# Side-chain changes in a nanobody designed against a Diorhabda acylphosphatase-1-like protein

The target was an acylphosphatase-1-like protein from the leaf beetle Diorhabda, and the sequence used may represent a single domain of it. The binder was a 116-residue nanobody (VHH).

Target sequence: MAEKLISVEFEVFGRVQGVLFGRYMMKAAKYLQVRGLITNTHRHSVKGVIEGRSSSIESMKWWLRKQGSPFSYIALTIFTDEKEIDQYTYKSFKVRA

Starting nanobody: EVKLVESGGGLVQPGGSLRLSCAASGSLSRFDYAGWYRQTPGKQRDLVADIGFFGFTKYGDSVKGRFTISRDNTKNTVYLQMNSLKPEDTAVYYCYGEDDDDDEYWGQGTQVTVSS

The two are predicted to dock like this:
Amino acid sequence: MAEKLISVEFEVFGRVQGVLFGRYMMKAAKYLQVRGLITNTHRHSVKGVIEGRSSSIESMKWWLRKQGSPFSYIALTIFTDEKEIDQYTYKSFKVRA
Amino acid sequence: EVKLVESGGGLVQPGGSLRLSCAASGSLSRFDYAGWYRQTPGKQRDLVADIGFFGFTKYGDSVKGRFTISRDNTKNTVYLQMNSLKPEDTAVYYCYGEDDDDDEYWGQGTQVTVSS
């Protein structure tokens, strides 16, 4: 039986801009086969969407809450609009300026 | 030039253990993941285990619970601890890695033989 495909939105607050957060997230996403996007906000956070199999999404959520990039500091991570989806809507994981 | 060099293969009795090492000549931090495939004659290479940059792991179904992959970034080395070995584990084991430019790197292979 195939695992469920999950989509979830996220925002991470803290020292997460200017620390290559998106580049390191891309490394994690490639390994976990997670698709989506990440972008900086105007309020000292990063936000985006992730899509993947449920086990991969749980691993990516852990990364977004506890790990981050080497010099980052994660103060708070919020997940919203978590839902099961029938198919991917992103072709890859992208970092947007 | 990045090279992957395997060691630790050999002959072992069923139920025994071996530890394979894969030393990278460059930094393991360049790899998105690294790990081990194995191949028996006439078959395609099968995933044994791999480990990602942040320590996430994957295992082939036939080795789960018996094999453990790990990495030591200070030694630029990936290890495969193989316990409870079976004759079916007999194969050539290849170290494998993929960097952040999607370039693939393969080791030369090391023979593991599990036989009475």

The target site was mostly helical, comprising Arg23, Tyr24, Lys27, Ala28, Lys30, Tyr31, Leu32, Ser59, Trp62, Trp63 and Gln67, with Gly68 in a loop. Residues are numbered sequentially along each chain rather than by an antibody scheme.

All structures and binding outcomes here were computed, not measured. Each candidate was built on and compared with the parent sequence, meaning the best design up to that point.

## 1. D32P

D32P replaced the binder's CDR1 Asp32, which formed salt bridges with target Lys27 and Lys30. Predicted binding deteriorated sharply relative to the parent sequence, and the change was dropped.

The candidate could not be placed reliably on the target. Proline removes the charge, but it also restricts the backbone and lacks an amide hydrogen, so a distorted CDR1 may have been the larger problem.

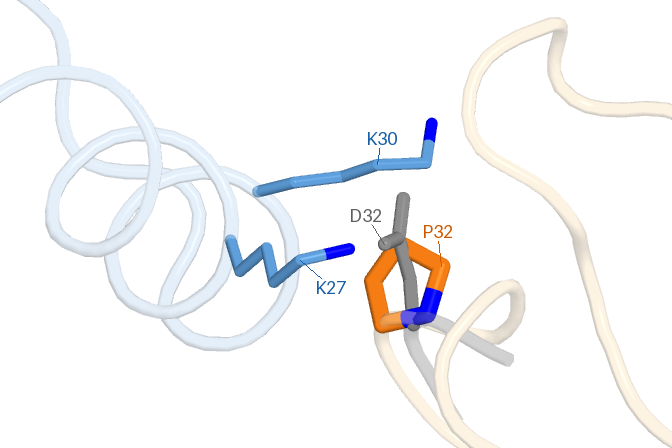
The D32P change near target Lys27 and Lys30, with the old side chain in gray, the new one in orange and target residues in blue. Here and below, any dashes link polar atoms that lie close in one sampled model; the description keeps to bonds found in a majority of the models.

## 2. S29T and T57S

Binder Ser29 in CDR1 had no consistent target contact, and Thr57 in CDR2 only grazed target Tyr31. The candidate carrying S29T and T57S roughly matched the parent sequence in predicted binding and was not adopted.

Thr29 brushed target Lys27, while Ser57 remained at the edge of Tyr31. Both changes kept a small hydroxyl side chain at the margin of the interface, which probably explains their limited effect.

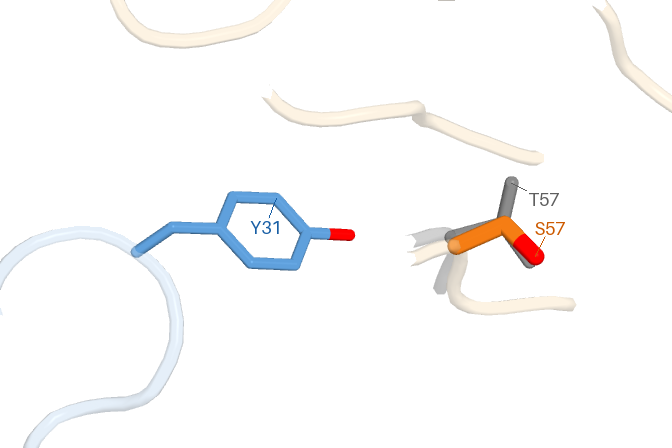
The T57S change beside target Tyr31.

## 3. D100N

D100N altered the binder's CDR3 Asp100, which was in marginal contact with target Lys27. The model indicated looser binding than for the parent sequence, which was retained.

Asn100 touched Lys27 just as lightly, so the contacts did not explain the decline. Asparagine resembles aspartate in size but is neutral, suggesting a loss of longer-range attraction to this basic part of the target.

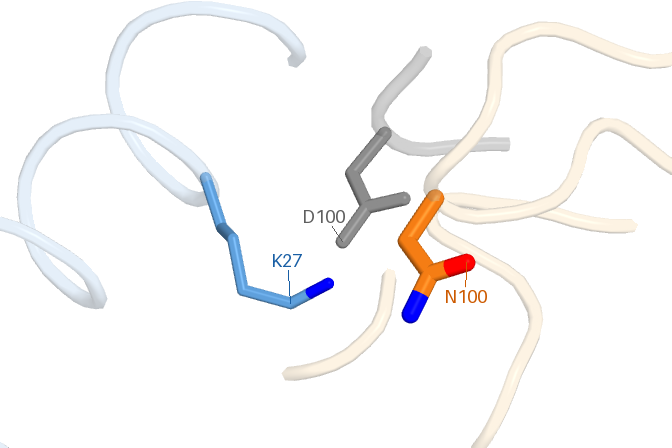
The D100N change beside target Lys27.

## 4. F31I and T57G

This candidate combined F31I, at a binder CDR1 position with no persistent target contact, and T57G, at the CDR2 position skirting target Tyr31. It was predicted to be a much poorer binder than the parent sequence and was discarded.

No dependable model of the complex emerged, and the small direct roles of these residues offered no explanation. Binder Phe31 may have supported the shape of CDR1, or glycine may have loosened CDR2, but the effects could not be separated.

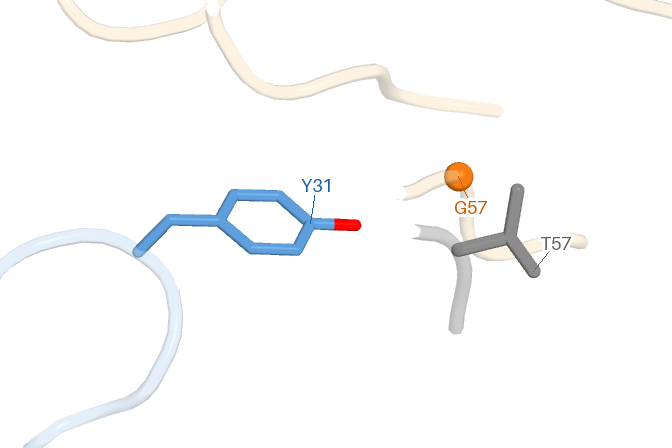
The T57G change next to target Tyr31.

## 5. E98Q and D100E

E98Q and D100E both lay in the binder's CDR3, where Glu98 had no regular target contact and Asp100 just reached target Lys27. Computed binding improved, and this candidate became the parent sequence.

Glu100 formed salt bridges with target Arg23 and Lys27, and Gln98 made slight contact with target Lys30. The extra methylene of glutamate plausibly brought the negative charge within reach of the basic side chains, in keeping with the earlier penalty for neutralizing this position. Neither change was tested alone, however, so the gain belonged to the pair.

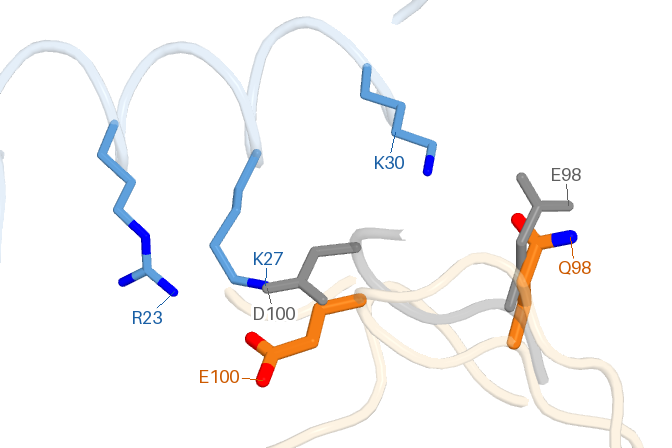
The D100E and E98Q changes with target Arg23, Lys27 and Lys30.

## 6. Y33T

Y33T shortened the binder's CDR1 Tyr33, which rested against target Tyr31. The candidate was predicted to outperform the parent sequence and replaced it, carrying E98Q and D100E forward as well.

Thr33 still packed against Tyr31, although binder Asp32 lost its salt bridge to target Lys30. The contacts alone therefore did not account for the gain. One possibility is that a compact side chain left more room for the target's ring to settle among the neighboring CDR2 residues.

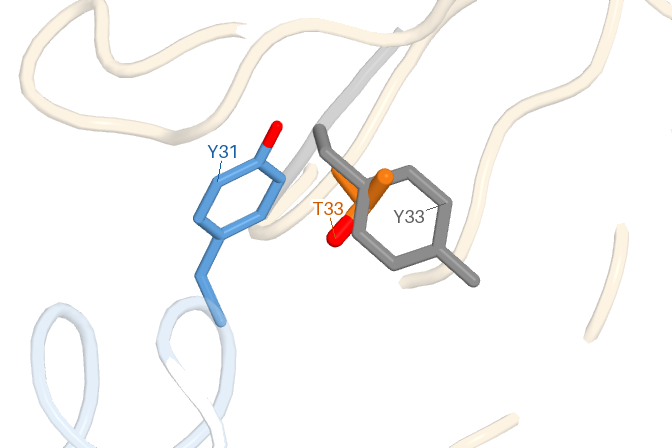
The Y33T change against target Tyr31.

## 7. D50N and F54Q

D50N and F54Q were both in the binder's CDR2. Asp50 lay against target Tyr31 and made side-chain and backbone hydrogen bonds with it, while Phe54 nestled among target Tyr24, Ala28, Trp63 and Gln67. Modelled binding was far looser than for the parent sequence, and neither change was kept.

The binding orientation became uncertain. Glutamine is a polar substitute for a ring in a largely hydrophobic pocket, and asparagine accepts hydrogen bonds less strongly than aspartate. Either change, or both, could have caused the loss.

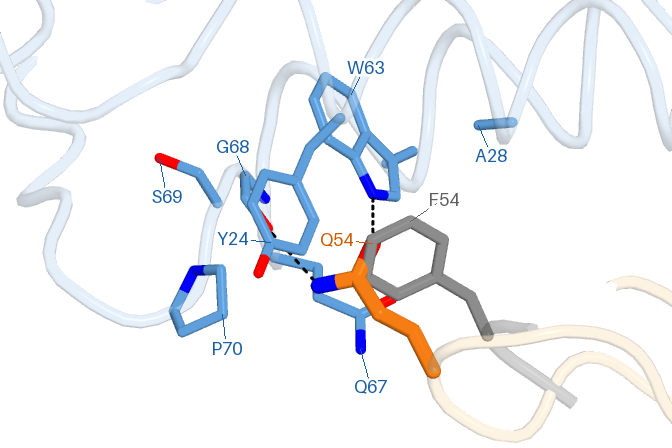
The F54Q change among target Tyr24, Ala28, Trp63, Gln67 and nearby residues.

## 8. K58L

Binder Lys58 in CDR2 lay along target Tyr31 and shared a backbone hydrogen bond with it. The K58L variant was predicted to bind much less well than the parent sequence and was rejected.

Leu58 kept only a glancing contact with Tyr31, and the hydrogen bond was gone. The long, flexible lysine probably fitted alongside the target residue in a way that the shorter, branched leucine, with no polar tip, could not.

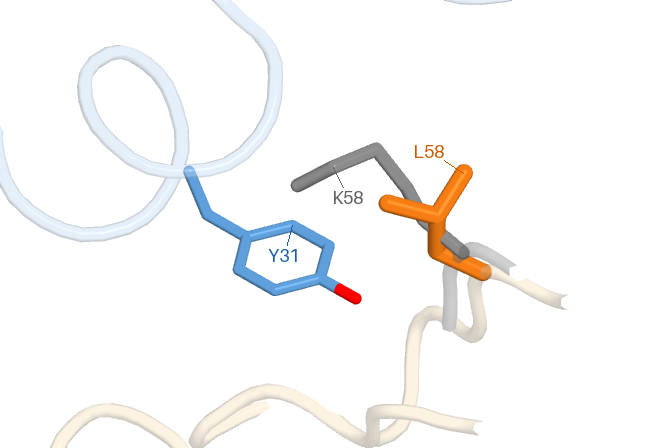
The K58L change beside target Tyr31.

## 9. F54R

F54R changed only binder Phe54, the ring seated among target Tyr24, Ala28, Trp63 and Gln67. Predicted binding fell steeply, so the parent sequence stood.

No reliable bound arrangement was found. Arginine can stack on aromatic rings, but here it would have buried a positive charge close to an already basic surface. This single change suggested that the pocket favored the flat, nonpolar phenylalanine.

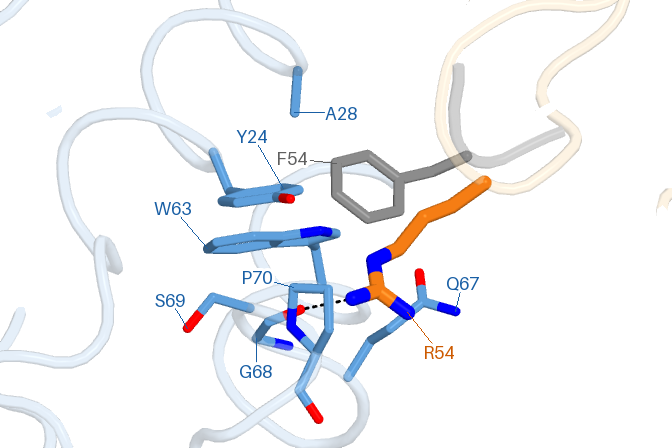
The F54R change with target Tyr24, Ala28, Trp63, Gln67 and nearby residues.

## 10. G52S and F56Y

In the binder's CDR2, Gly52 lightly touched target Tyr31. Phe56 packed against target Tyr31, Leu32, Ser59 and Trp62 and made a backbone hydrogen bond with Tyr31. The candidate carrying G52S and F56Y fell far short of the parent sequence in computed binding and was set aside.

Its position on the target was poorly defined. Both changes added a hydroxyl where space may have been scarce: serine could have crowded Tyr31 or strained the loop, and tyrosine could have overfilled the phenylalanine's niche. Their separate contributions remained unknown.

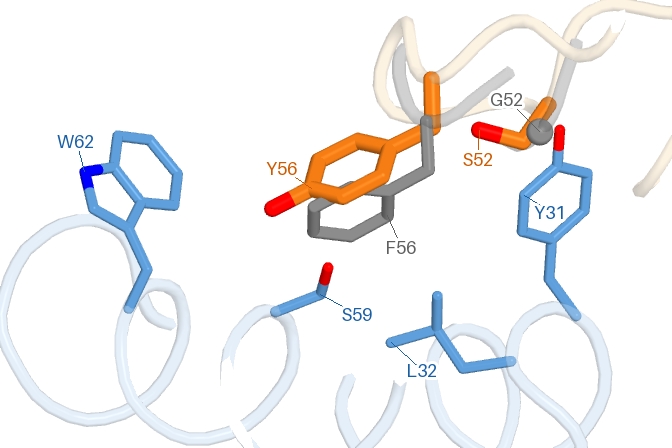
The F56Y and G52S changes with target Tyr31, Leu32, Ser59 and Trp62.

## 11. D50M

D50M replaced binder Asp50, which engaged target Tyr31 through packing and through side-chain and backbone hydrogen bonds. Binding was expected to be much looser than for the parent sequence, and the change was not retained.

Met50 preserved the packing and the backbone bond but lost the side-chain bond. Binder Lys58 also lost its backbone hydrogen bond to Tyr31. The carboxylate thus appeared to help organize a polar network around the tyrosine, which hydrophobic contact alone could not replace.

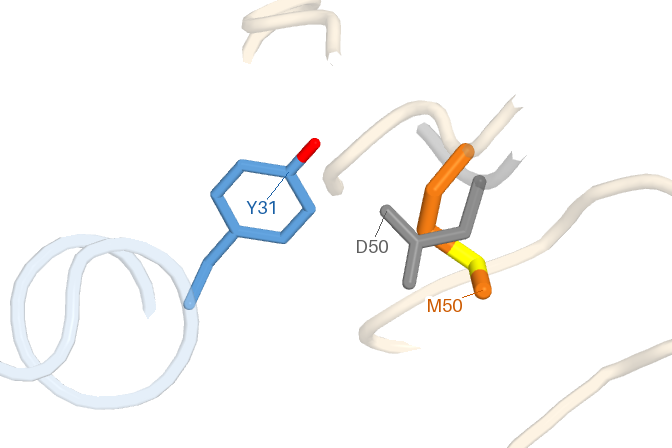
The D50M change against target Tyr31.

## 12. T33L and I51D

T33L enlarged binder Thr33, which sat against target Tyr31, and I51D put a charge on CDR2 Ile51, which only skimmed the same residue. The variant was predicted to be a far worse binder than the parent sequence and was discarded.

The complex could not be modelled with confidence. This isoleucine usually points into the nanobody core, where aspartate could destabilize the base of CDR2. Leucine might also have fitted poorly at position 33, but the pairing prevented a separate judgment.

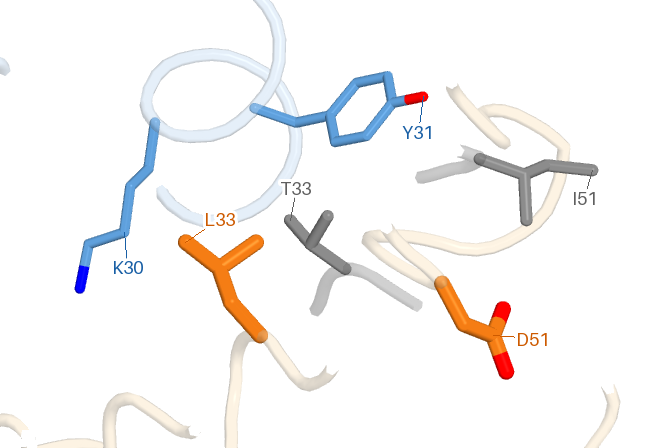
The T33L and I51D changes near target Lys30 and Tyr31.

## 13. F56D

F56D removed the binder ring that contacted target Tyr31, Leu32, Ser59 and Trp62, at a position also linked to Tyr31 by a backbone hydrogen bond. Modelled binding deteriorated greatly, leaving the parent sequence in place.

The candidate had no well-defined binding mode. Aspartate would cover little of this mainly hydrophobic surface and would have to shed water without a positive partner among those residues. Acidic side chains therefore seemed useful only on particular parts of the site.

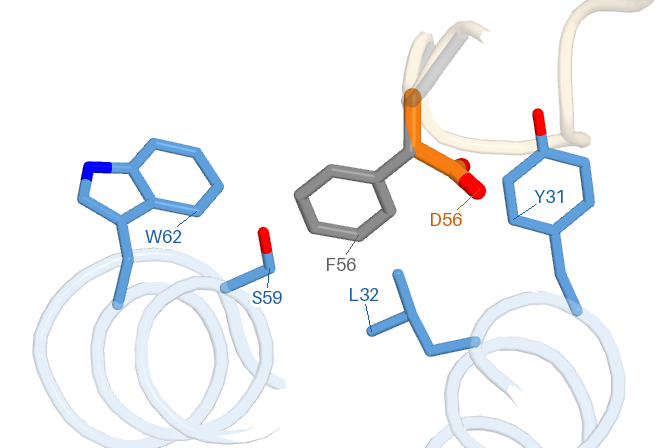
The F56D variant laid onto the earlier design's pose, with target Tyr31, Leu32, Ser59 and Trp62.

## 14. F54I and E100Y

Binder Phe54 occupied the pocket of target Tyr24, Ala28, Trp63 and Gln67, and binder Glu100 formed salt bridges with target Arg23 and Lys27. The candidate carrying F54I and E100Y was predicted to underperform the parent sequence by a wide margin and was dropped.

No trustworthy placement was obtained. Isoleucine kept the hydrophobic character but lacked the ring's flat face, while tyrosine could not form salt bridges. Both were plausible liabilities, and neither could be singled out.

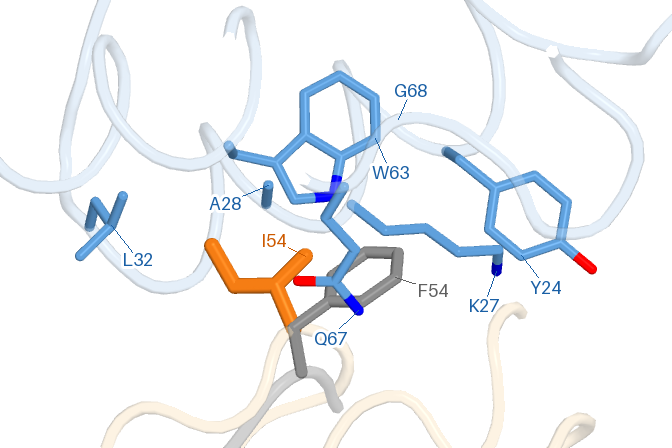
The F54I change with target Tyr24, Lys27, Ala28, Leu32, Trp63, Gln67 and Gly68.

## 15. T33P

T33P altered binder Thr33, in contact with target Tyr31. The calculations pointed to much looser binding than for the parent sequence, which was kept.

Pro33 still lay against Tyr31, but other contacts gave way. Binder Asp50 lost its packing and backbone hydrogen bond with Tyr31, and Glu100 lost its salt bridge to target Arg23. Proline's constrained backbone probably shifted the surrounding loops, so small size alone was not enough at this position.

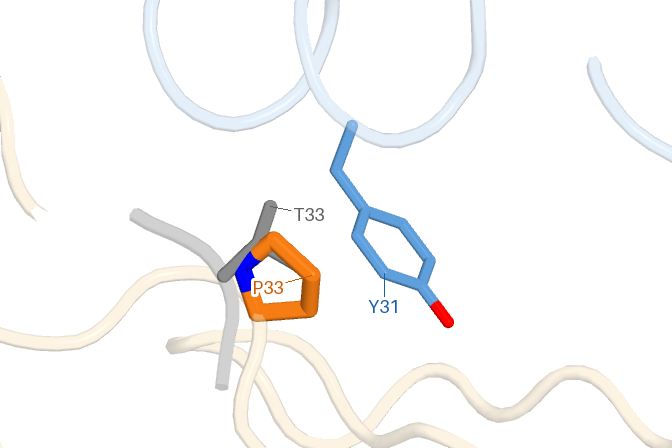
The T33P change against target Tyr31.

## 16. D32Y

D32Y replaced binder Asp32, which in the parent sequence both packed against target Lys27 and formed a salt bridge with it. The variant was predicted to bind about as well as the parent sequence and was not adopted.

Tyr32 instead leaned on target Lys30 and Tyr31. Binder Ser29 gained a backbone hydrogen bond to Lys27, while Lys58 lost its packing against Tyr31. These gains and losses apparently balanced. The charge at position 32 thus seemed replaceable, supporting a backbone explanation for the D32P result.

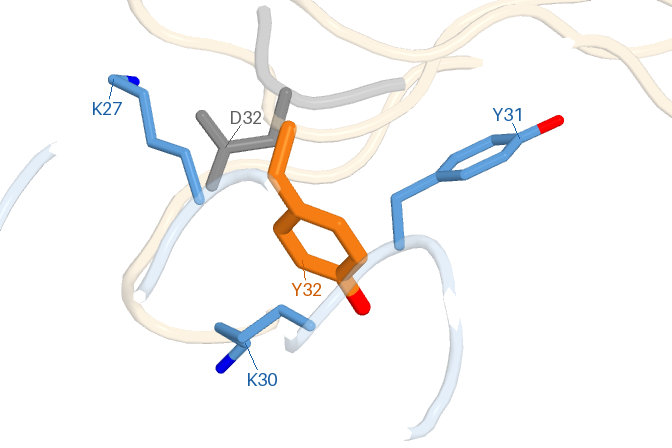
The D32Y change with target Lys27, Lys30 and Tyr31.

## Final design and what the predictions favored

The best design was candidate 6, carrying Y33T, E98Q and D100E. It was predicted to bind far better than the starting nanobody, and its interface was modelled with confidence.

Final nanobody: EVKLVESGGGLVQPGGSLRLSCAASGSLSRFDTAGWYRQTPGKQRDLVADIGFFGFTKYGDSVKGRFTISRDNTKNTVYLQMNSLKPEDTAVYYCYGQDEDDDEYWGQGTQVTVSS

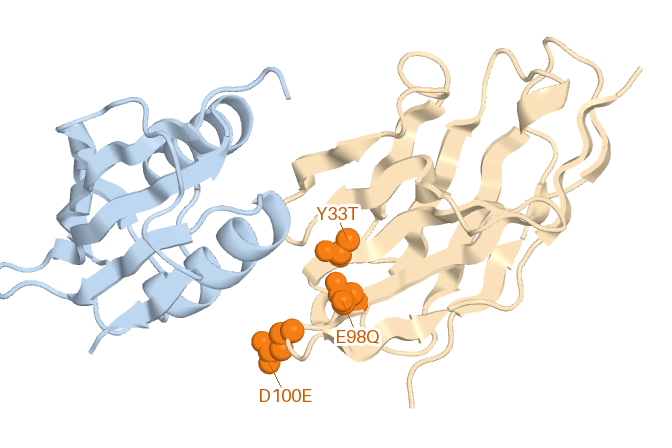
The whole final complex, with the target in pale blue, the binder in pale orange and side chains that differ from the start as orange spheres.

The predictions favored a binder that enclosed target Tyr31, with a compact threonine at position 33, a hydrogen-bonding aspartate at 50 and a long lysine at 58. They also favored phenylalanine at binder positions 54 and 56, the first against target Tyr24, Ala28, Trp63 and Gln67 and the second against Tyr31, Leu32, Ser59 and Trp62. Binder Phe53 added contact with target Tyr24 and Lys27 but was never varied.

The target's basic side chains were met by acidic binder residues: Glu100 reached Arg23 and Lys27, Asp32 paired with Lys27, and the unvaried Asp102 paired with Lys30. Negative charge appeared to matter at position 100, whereas position 32 also tolerated tyrosine.

The predictions argued against proline at binder positions 32 and 33, arginine at 54, aspartate at 56, and aliphatic replacements for Asp50 or Lys58. Paired changes involving binder Phe31, Ile51, Gly52 or glycine at 57 also fared badly, which called for caution even at positions with little direct target contact.